The target was a DUF2283 domain-containing protein from an Aerophobetes bacterium, and the chain used may be just one domain of it.

Its sequence: MAKISPKVDYDEFGDVLYVTFGTGELSYCEEIDDFLLLELGIFSNLPTGFRLVGFKEKIRDTGIKNIRLEIEARIEAYIRRQREPKRIRKEISEREKTVRKAFEELKEEQLIKA

The starting design, a helical minibinder of 77 residues: SSALEEILRYYKRLNKLLNKLYYAVRRGSSDAEALRAEIERLLAELSERFGDNPDLSDIYRKIRKTVRQELRRIDRI

Co-folded model of the target and the binder:
Amino acid sequence: MAKISPKVDYDEFGDVLYVTFGTGELSYCEEIDDFLLLELGIFSNLPTGFRLVGFKEKIRDTGIKNIRLEIEARIEAYIRRQREPKRIRKEISEREKTVRKAFEELKEEQLIKA
Amino acid sequence: SSALEEILRYYKRLNKLLNKLYYAVRRGSSDAEALRAEIERLLAELSERFGDNPDLSDIYRKIRKTVRQELRRIDRI
């Protein structure tokens, strides 16, 4: 599993996009709403990935940039809950970079045709 | 620890059953009812064995929450 490369899988049957950040940590799932589920490390409580349920449907309604920004905002919020200021900025930046890479990979694979 | 390894083995088994349930529901298979029953049985075992364990209660709650969320999502299919 690549340390910094996202793994992007799309389940066409369920219209679900799965994105993992490529860590090895066992994760649990936090349902943010009907669209966004955040995966969190079971020991670290730091985001390890996310799932987007109704992915192609939501892109048509909301646009890819707004979806990406919402994901980044939720990741930032969960990292700030850790209350360890010296690491917060680095953890946020690394994960925001990974989210952006995932969306660039989606464009290259023409899943979102942006 | 041995207890930590056991609770994680439960989670691995639950995840495997959830995946089978997803594909059973997707196919319209009659296996779905039995798979749901087994998932519920394992959750009950998990609660009985680990629900009051002070060292593992946090991990137990995370596992239960995730399994319940996955069940709800599959029910929406």

The site combined strands and loops. The target's Ser27 to Glu31 formed a strand with backbone groups available for hydrogen bonding. Loops supplied the hydrophobic Phe13, Leu26, Ile42 and Phe43, while Asp11, Glu30, Glu31 and Arg51 supplied charge. The binder met this surface with its first and third helices.

Every structure and binding verdict here came from computation rather than experiment. At each step, a script made one swap in the best design so far, which we'll call the incumbent.

## Step 1: Position 62

Following the swap of lysine 62 to tryptophan, the complex was predicted to be far less stable. From helix 3, the lysine had rested against the target's Tyr28 and hydrogen-bonded to its Asn45 and the backbone of Ile42. With tryptophan, no reliable binding arrangement emerged. A bulky ring probably could not replace a slender chain with a polar tip.

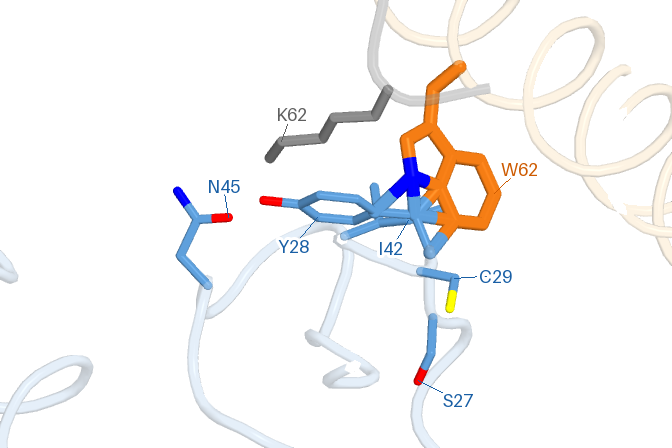
Lysine 62 to tryptophan, with the old side chain gray, the new one orange, and target residues, including Tyr28, Ile42 and Asn45, blue. Only one of the repeated predictions is pictured each time, with dashes for its possible hydrogen bonds; a bond that most other predictions lack is treated as absent in the text.

## Step 2: Position 73

Checked in silico, arginine 73 to tyrosine looked like a wash. This helix 3 arginine had sat near the target's Arg51, positive beside positive. Tyrosine removed that pairing and touched the target's Val16, but the binder's Tyr22 stopped packing against the target's Asp11. Gain and loss may have cancelled, and the arginine stayed.

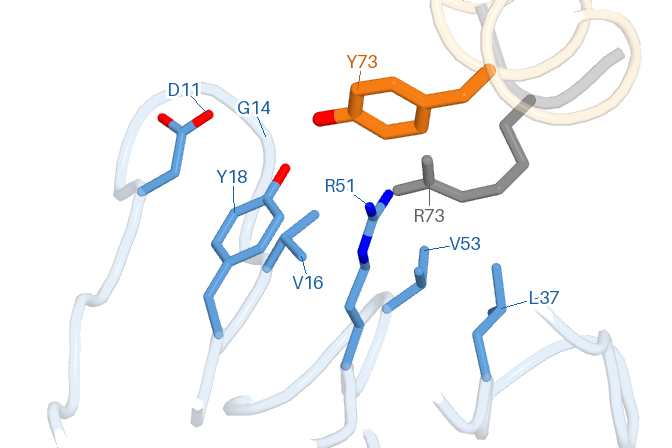
Arginine 73 to tyrosine, with target residues including Val16 and Arg51.

## Step 3: Position 11

Tyrosine 11 to methionine gave what was likely a far poorer binder than the incumbent. On helix 1, the tyrosine had lain against the target's Leu26 and Ile42 and hydrogen-bonded to the Ser27 backbone. The methionine version could not be placed with confidence. A flexible hydrophobic chain was apparently no substitute for a broad, rigid ring.

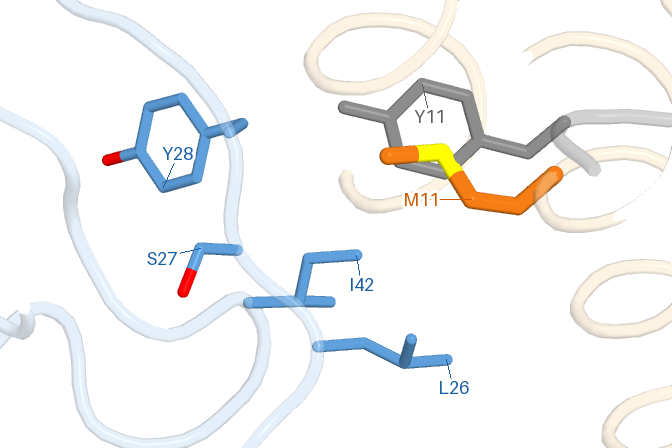
Tyrosine 11 to methionine, with the target's Leu26, Ser27, Tyr28 and Ile42.

## Step 4: Position 26

Next came arginine 26 to asparagine, predicted to bind about as tightly as the incumbent. Old and new side chains alike leaned on the target's Phe13 from helix 1. That contact seemed to need neither arginine's length nor its charge, but with nothing gained, the swap was left behind.

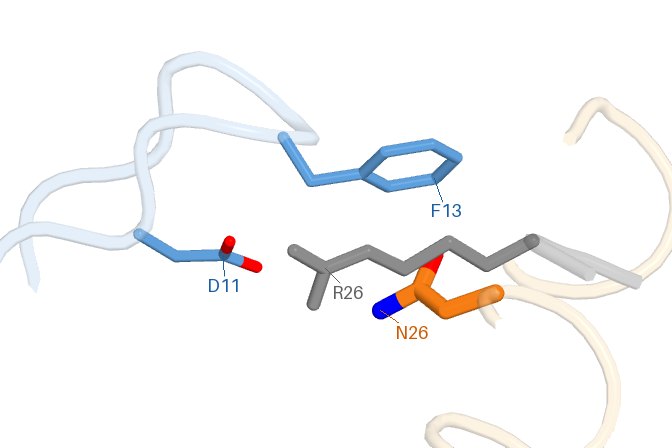
Arginine 26 to asparagine, with the target's Asp11 and Phe13.

## Step 5: Position 15

With asparagine 15 changed to lysine, the modelled complex was more stable, and this design became the incumbent. The asparagine, on helix 1, had made no lasting contact, whereas lysine reached the target's Leu26. Lysine carries a run of nonpolar carbons behind its charge, and these plausibly covered the leucine. The gain came even though the binder's Tyr22 no longer packed against the target's Phe13.

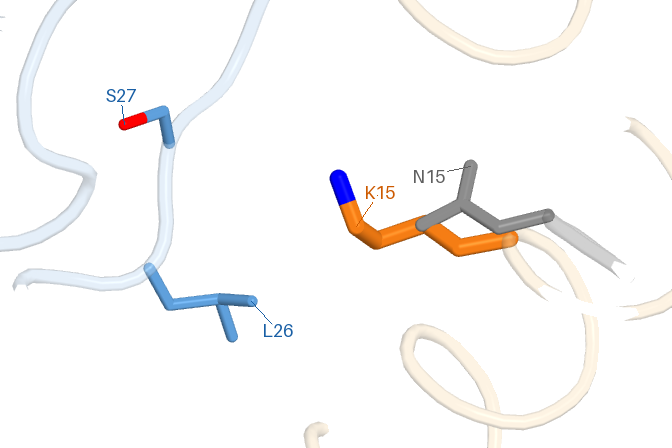
Asparagine 15 to lysine, with the target's Leu26 and Ser27.

## Step 6: Position 62

In silico, lysine 62 to leucine looked like a major downgrade. Leucine still touched the target's Tyr28, but could not hydrogen-bond to Asn45 or the Ile42 backbone. Farther along helix 3, the binder's Gln69 lost its bond to the target's Cys29 backbone, and Arg72 lost its salt bridge to the target's Glu31. The lysine's tip may therefore have helped seat the whole helix.

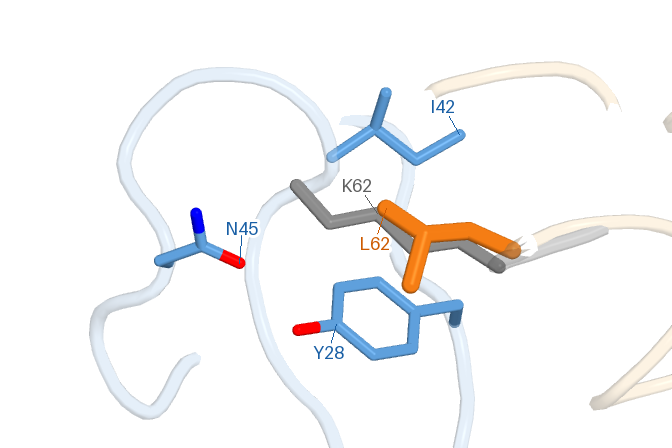
Lysine 62 to leucine, with the target's Tyr28, Ile42 and Asn45.

## Step 7: Position 62

Lysine 62 to aspartate likely made a much weaker binder than the incumbent. No trustworthy model of the complex came out. Aspartate is polar, but it is short, negative and unable to donate a hydrogen bond to a backbone carbonyl. Polarity alone did not appear to be enough.

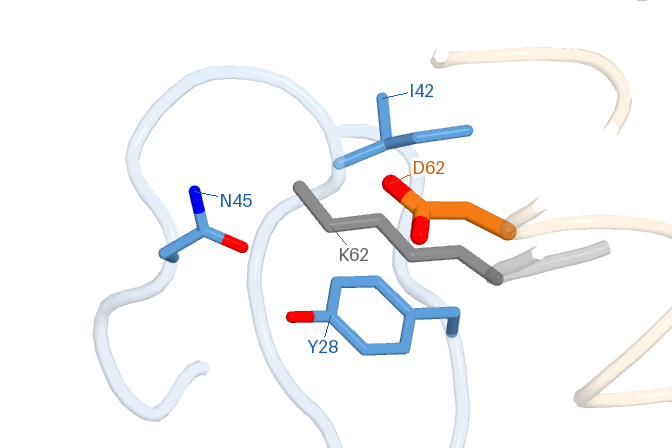
Lysine 62 to aspartate, with the target's Tyr28, Ile42 and Asn45.

## Step 8: Position 4

When leucine 4 to valine was evaluated, predicted binding was about as tight as before. Near the start of helix 1, the smaller valine kept leucine's contact with the target's Phe43. The distant salt bridge from the binder's Arg72 to the target's Glu31 disappeared at no evident cost. Leucine remained.

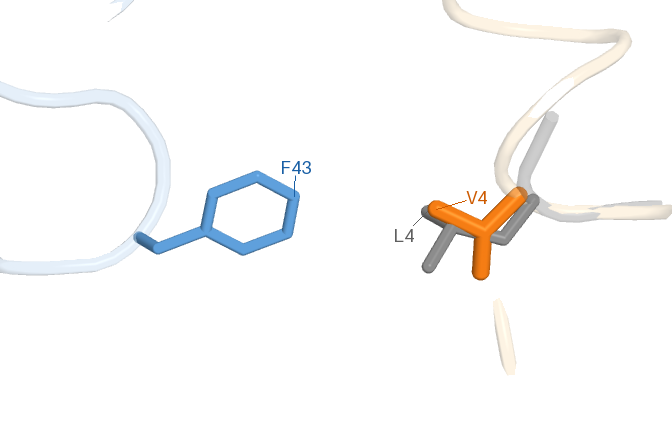
Leucine 4 to valine, with the target's Phe43.

## Step 9: Position 8

After leucine 8 to phenylalanine, the complex was computed to be less stable. This helix 1 leucine had nestled against the target's Phe43, and the ring added a contact with Leu26. But on the binder's helix 3, Ile63 came off the target's Ile42, and Gln69 lost its bond to the Cys29 backbone. Extra bulk on one helix may have unseated the other.

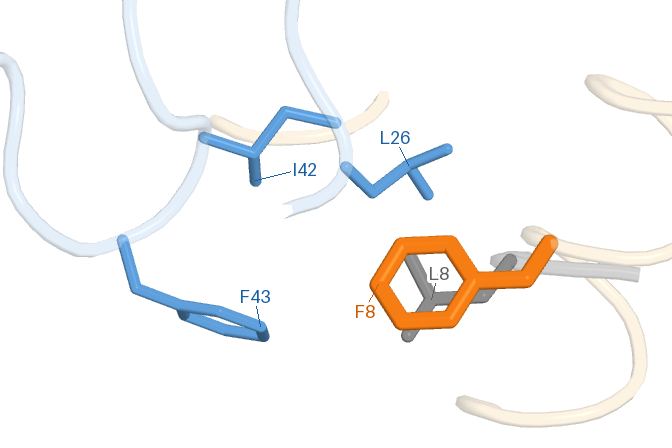
Leucine 8 to phenylalanine, with the target's Leu26, Ile42 and Phe43.

## Step 10: Position 8

The computed check on leucine 8 to lysine showed a steep downgrade. Like phenylalanine, lysine touched the target's Leu26 and Phe43, and the binder's Ile63 and Gln69 lost the same contacts. Both replacements reach farther than leucine, which may explain the shared disturbance. Putting a charge among hydrophobic residues could account for the heavier penalty.

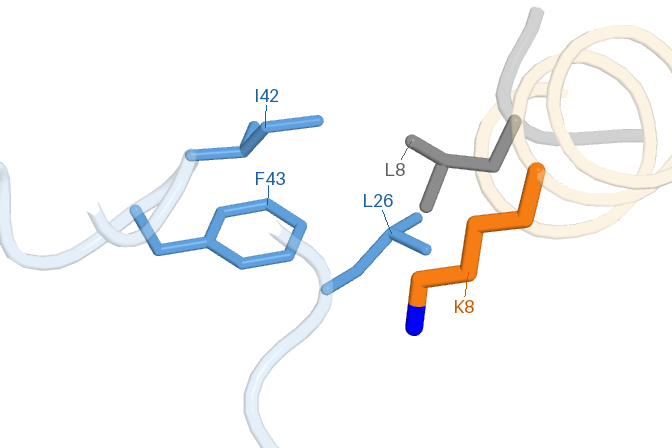
Leucine 8 to lysine, with the target's Leu26, Ile42 and Phe43.

## Step 11: Position 72

Arginine 72 to serine left a binder expected to be on par with the incumbent. The arginine had formed a salt bridge from helix 3 to the target's Glu31, while serine found no steady partner. Salt bridges exposed to water often contribute little, and this may have been such a case. The swap was not kept.

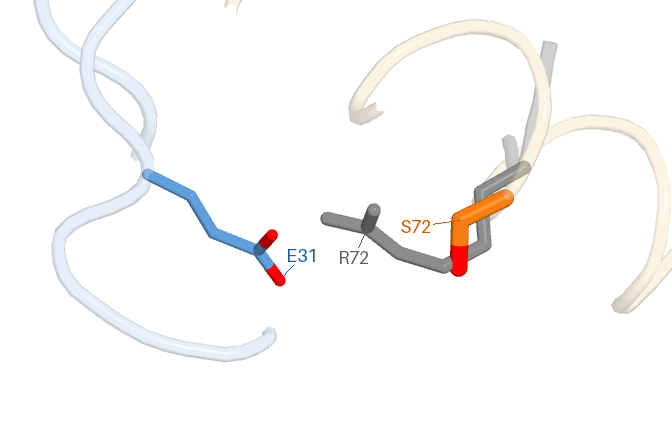
Arginine 72 to serine, with the target's Glu31.

## Step 12: Position 62

Lysine 62 to phenylalanine came next, and its predicted hold on the target was far looser. Again, the binder could not be positioned reliably. Aromatic, aliphatic and acidic replacements had now all fared badly. The likeliest reading was that reaching the target's Asn45 and Ile42 backbone took a long, flexible hydrogen-bond donor.

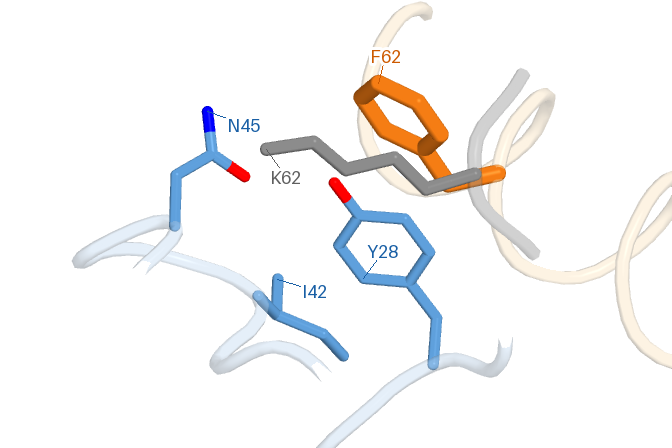
Lysine 62 to phenylalanine, with the target's Tyr28, Ile42 and Asn45.

## Step 13: Position 66

Following threonine 66 to phenylalanine, the predicted complex was much less stable. From helix 3, threonine had fitted against the target's Tyr28 and Cys29 and hydrogen-bonded to the Cys29 backbone. Phenylalanine kept only the Tyr28 contact. The binder's Lys65 and Gln69 picked up packing with the target's Tyr28 and Cys29 respectively, but Ile63 lost the target's Ile42. The ring probably crowded a spot suited to a small hydroxyl-bearing residue.

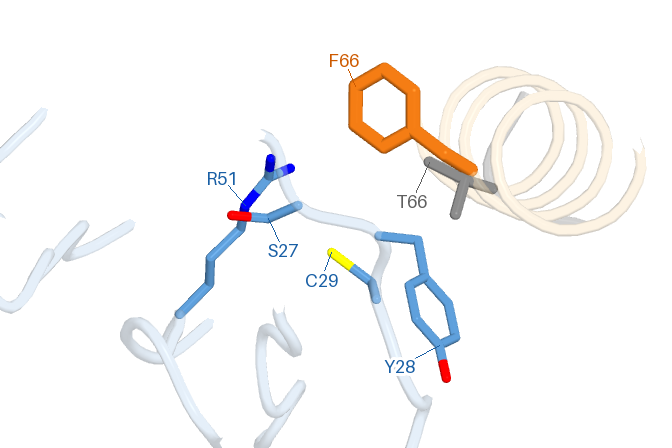
Threonine 66 to phenylalanine, with target residues including Tyr28 and Cys29.

## Step 14: Position 12

Tested in silico, lysine 12 to glutamine looked like an even trade. This helix 1 lysine had only grazed the target's Leu26, and glutamine made no consistent contact. There was apparently little to lose here, and the incumbent stood.

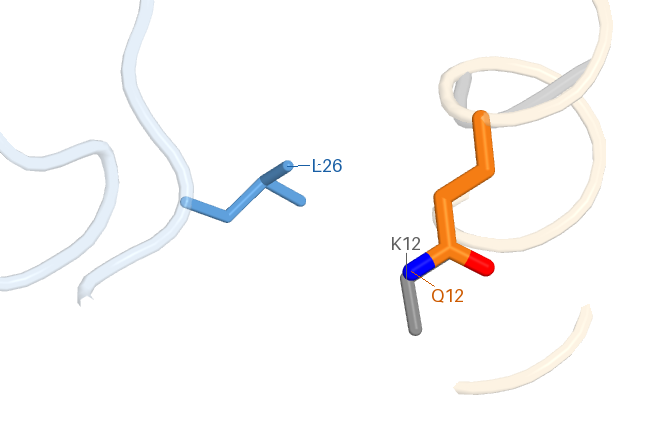
Lysine 12 to glutamine, with the target's Leu26.

## Step 15: Position 26

Arginine 26 to histidine likely bound about as well as the incumbent. Histidine preserved the contact with the target's Phe13, and the binder's Tyr22 gained a hydrogen bond to the target's Gly14 backbone. That extra bond brought no clear benefit, so arginine stayed at what seemed a forgiving position.

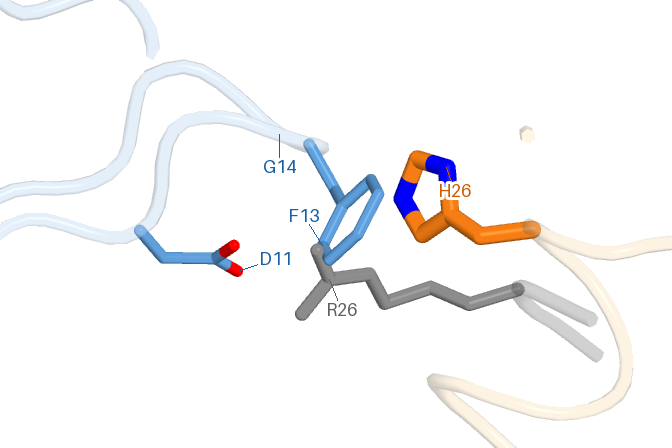
Arginine 26 to histidine, with the target's Asp11, Phe13 and Gly14.

## Step 16: Position 4

Then leucine 4 to tryptophan was evaluated, and the result was a looser predicted binder. Tryptophan still met the target's Phe43, so the contacts did not explain the drop. Since valine had been tolerated, excess size was one possibility.

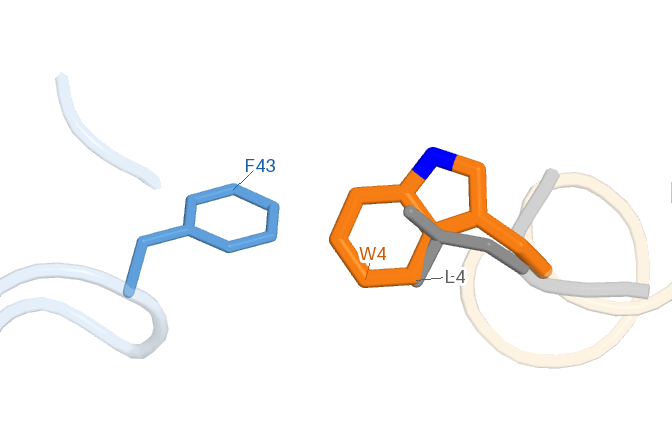
Leucine 4 to tryptophan, with the target's Phe43.

## Step 17: Position 69

Once glutamine 69 was swapped to isoleucine, the complex was predicted to be more stable, giving a new incumbent that also carried Lys15. From helix 3, the glutamine had hydrogen-bonded to the backbone of the target's Cys29 and Glu31. Isoleucine gave up those bonds and packed against the same residues instead. A polar group must shed water to bond at an interface, so a snug nonpolar surface may have been the better bargain.

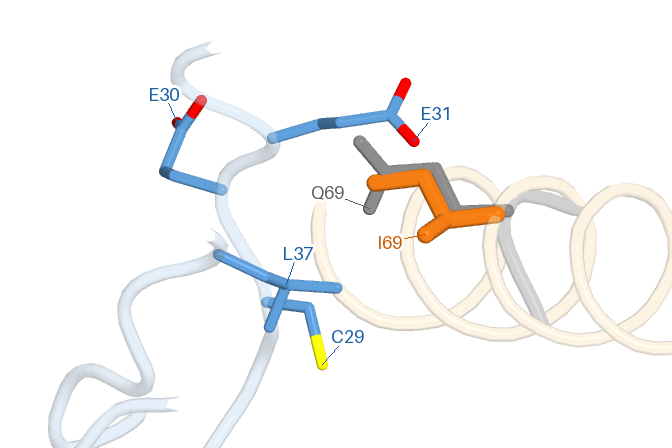
Glutamine 69 to isoleucine, with the target's Cys29, Glu30, Glu31 and Leu37.

## Step 18: Position 73

In the modelling, arginine 73 to leucine looked like a draw. By now, the arginine lay against the target's Glu31 and Leu37, with a salt bridge to Glu31 and a hydrogen bond to the Asp33 backbone. Leucine traded all that for contact with the target's Val53. As with tyrosine earlier, hydrophobic contact seemed to serve about as well, and the swap was not adopted.

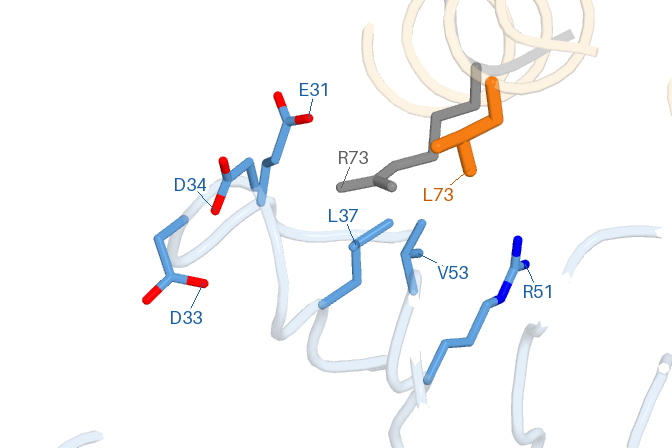
Arginine 73 to leucine, with target residues including Glu31, Asp33, Leu37 and Val53.

## Step 19: Position 11

Tyrosine 11 to phenylalanine gave a binder likely level with the incumbent, so tyrosine stayed. The ring kept the target's Leu26 and Ile42 and also touched Ser27 and Tyr28. Its hydrogen bond to the Ser27 backbone vanished, but the binder's Lys15 formed one instead, while Ile77 lost the target's Phe13. Set beside methionine, this suggested that the ring mattered more than the hydroxyl, at least with Lys15 present.

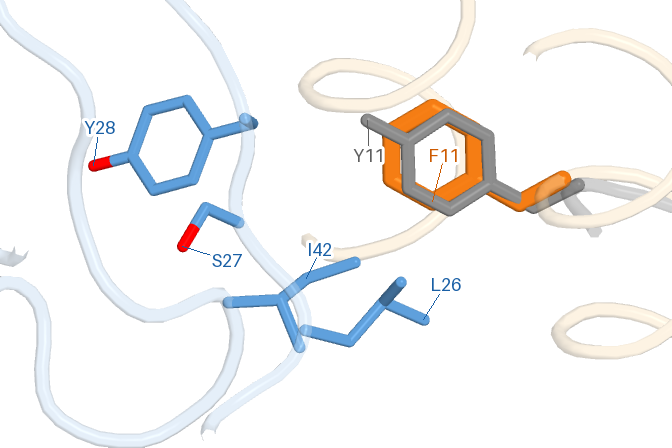
Tyrosine 11 to phenylalanine, with the target's Leu26, Ser27, Tyr28 and Ile42.

## What the predictions favored

The best design overall carried asparagine 15 to lysine and glutamine 69 to isoleucine. It was predicted to bind better than the start, with a confidently modelled interface.

Its sequence: SSALEEILRYYKRLKKLLNKLYYAVRRGSSDAEALRAEIERLLAELSERFGDNPDLSDIYRKIRKTVRIELRRIDRI

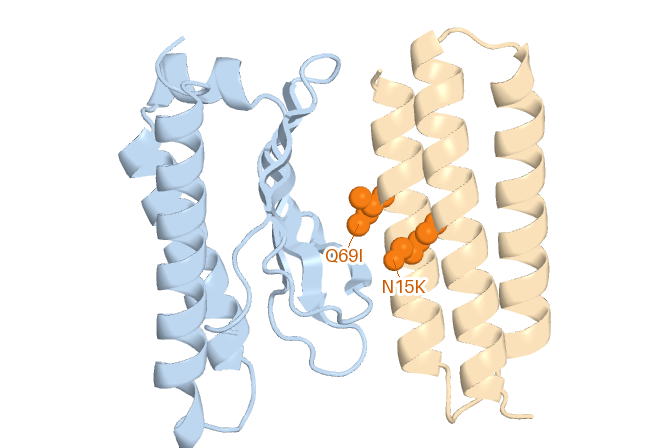
The final complex, with the target pale blue, the binder pale orange, and side chains that differ from the start as orange spheres.

So what did this target want? On the binder's helix 3, the predictions favored lysine at 62, reaching the target's Asn45 and Ile42 backbone, a small hydrogen-bonding threonine at 66 against the target's Cys29, and nonpolar isoleucine at 69 over its Cys29 and Glu31.

On helix 1, they favored covering the target's Leu26, Ile42 and Phe43, with an aromatic ring at 11, leucine at 8, a modest aliphatic residue at 4 and lysine's long chain at 15. Binder positions 12, 26, 72 and 73 tolerated the swaps tried, even when a salt bridge was lost.

The predictions argued against bulky rings at binder positions 4, 8 and 66, lysine at 8, methionine at 11, and every replacement tried at 62. Above all, they warned against gaining a contact in one place while loosening the hold of helix 3 on the target.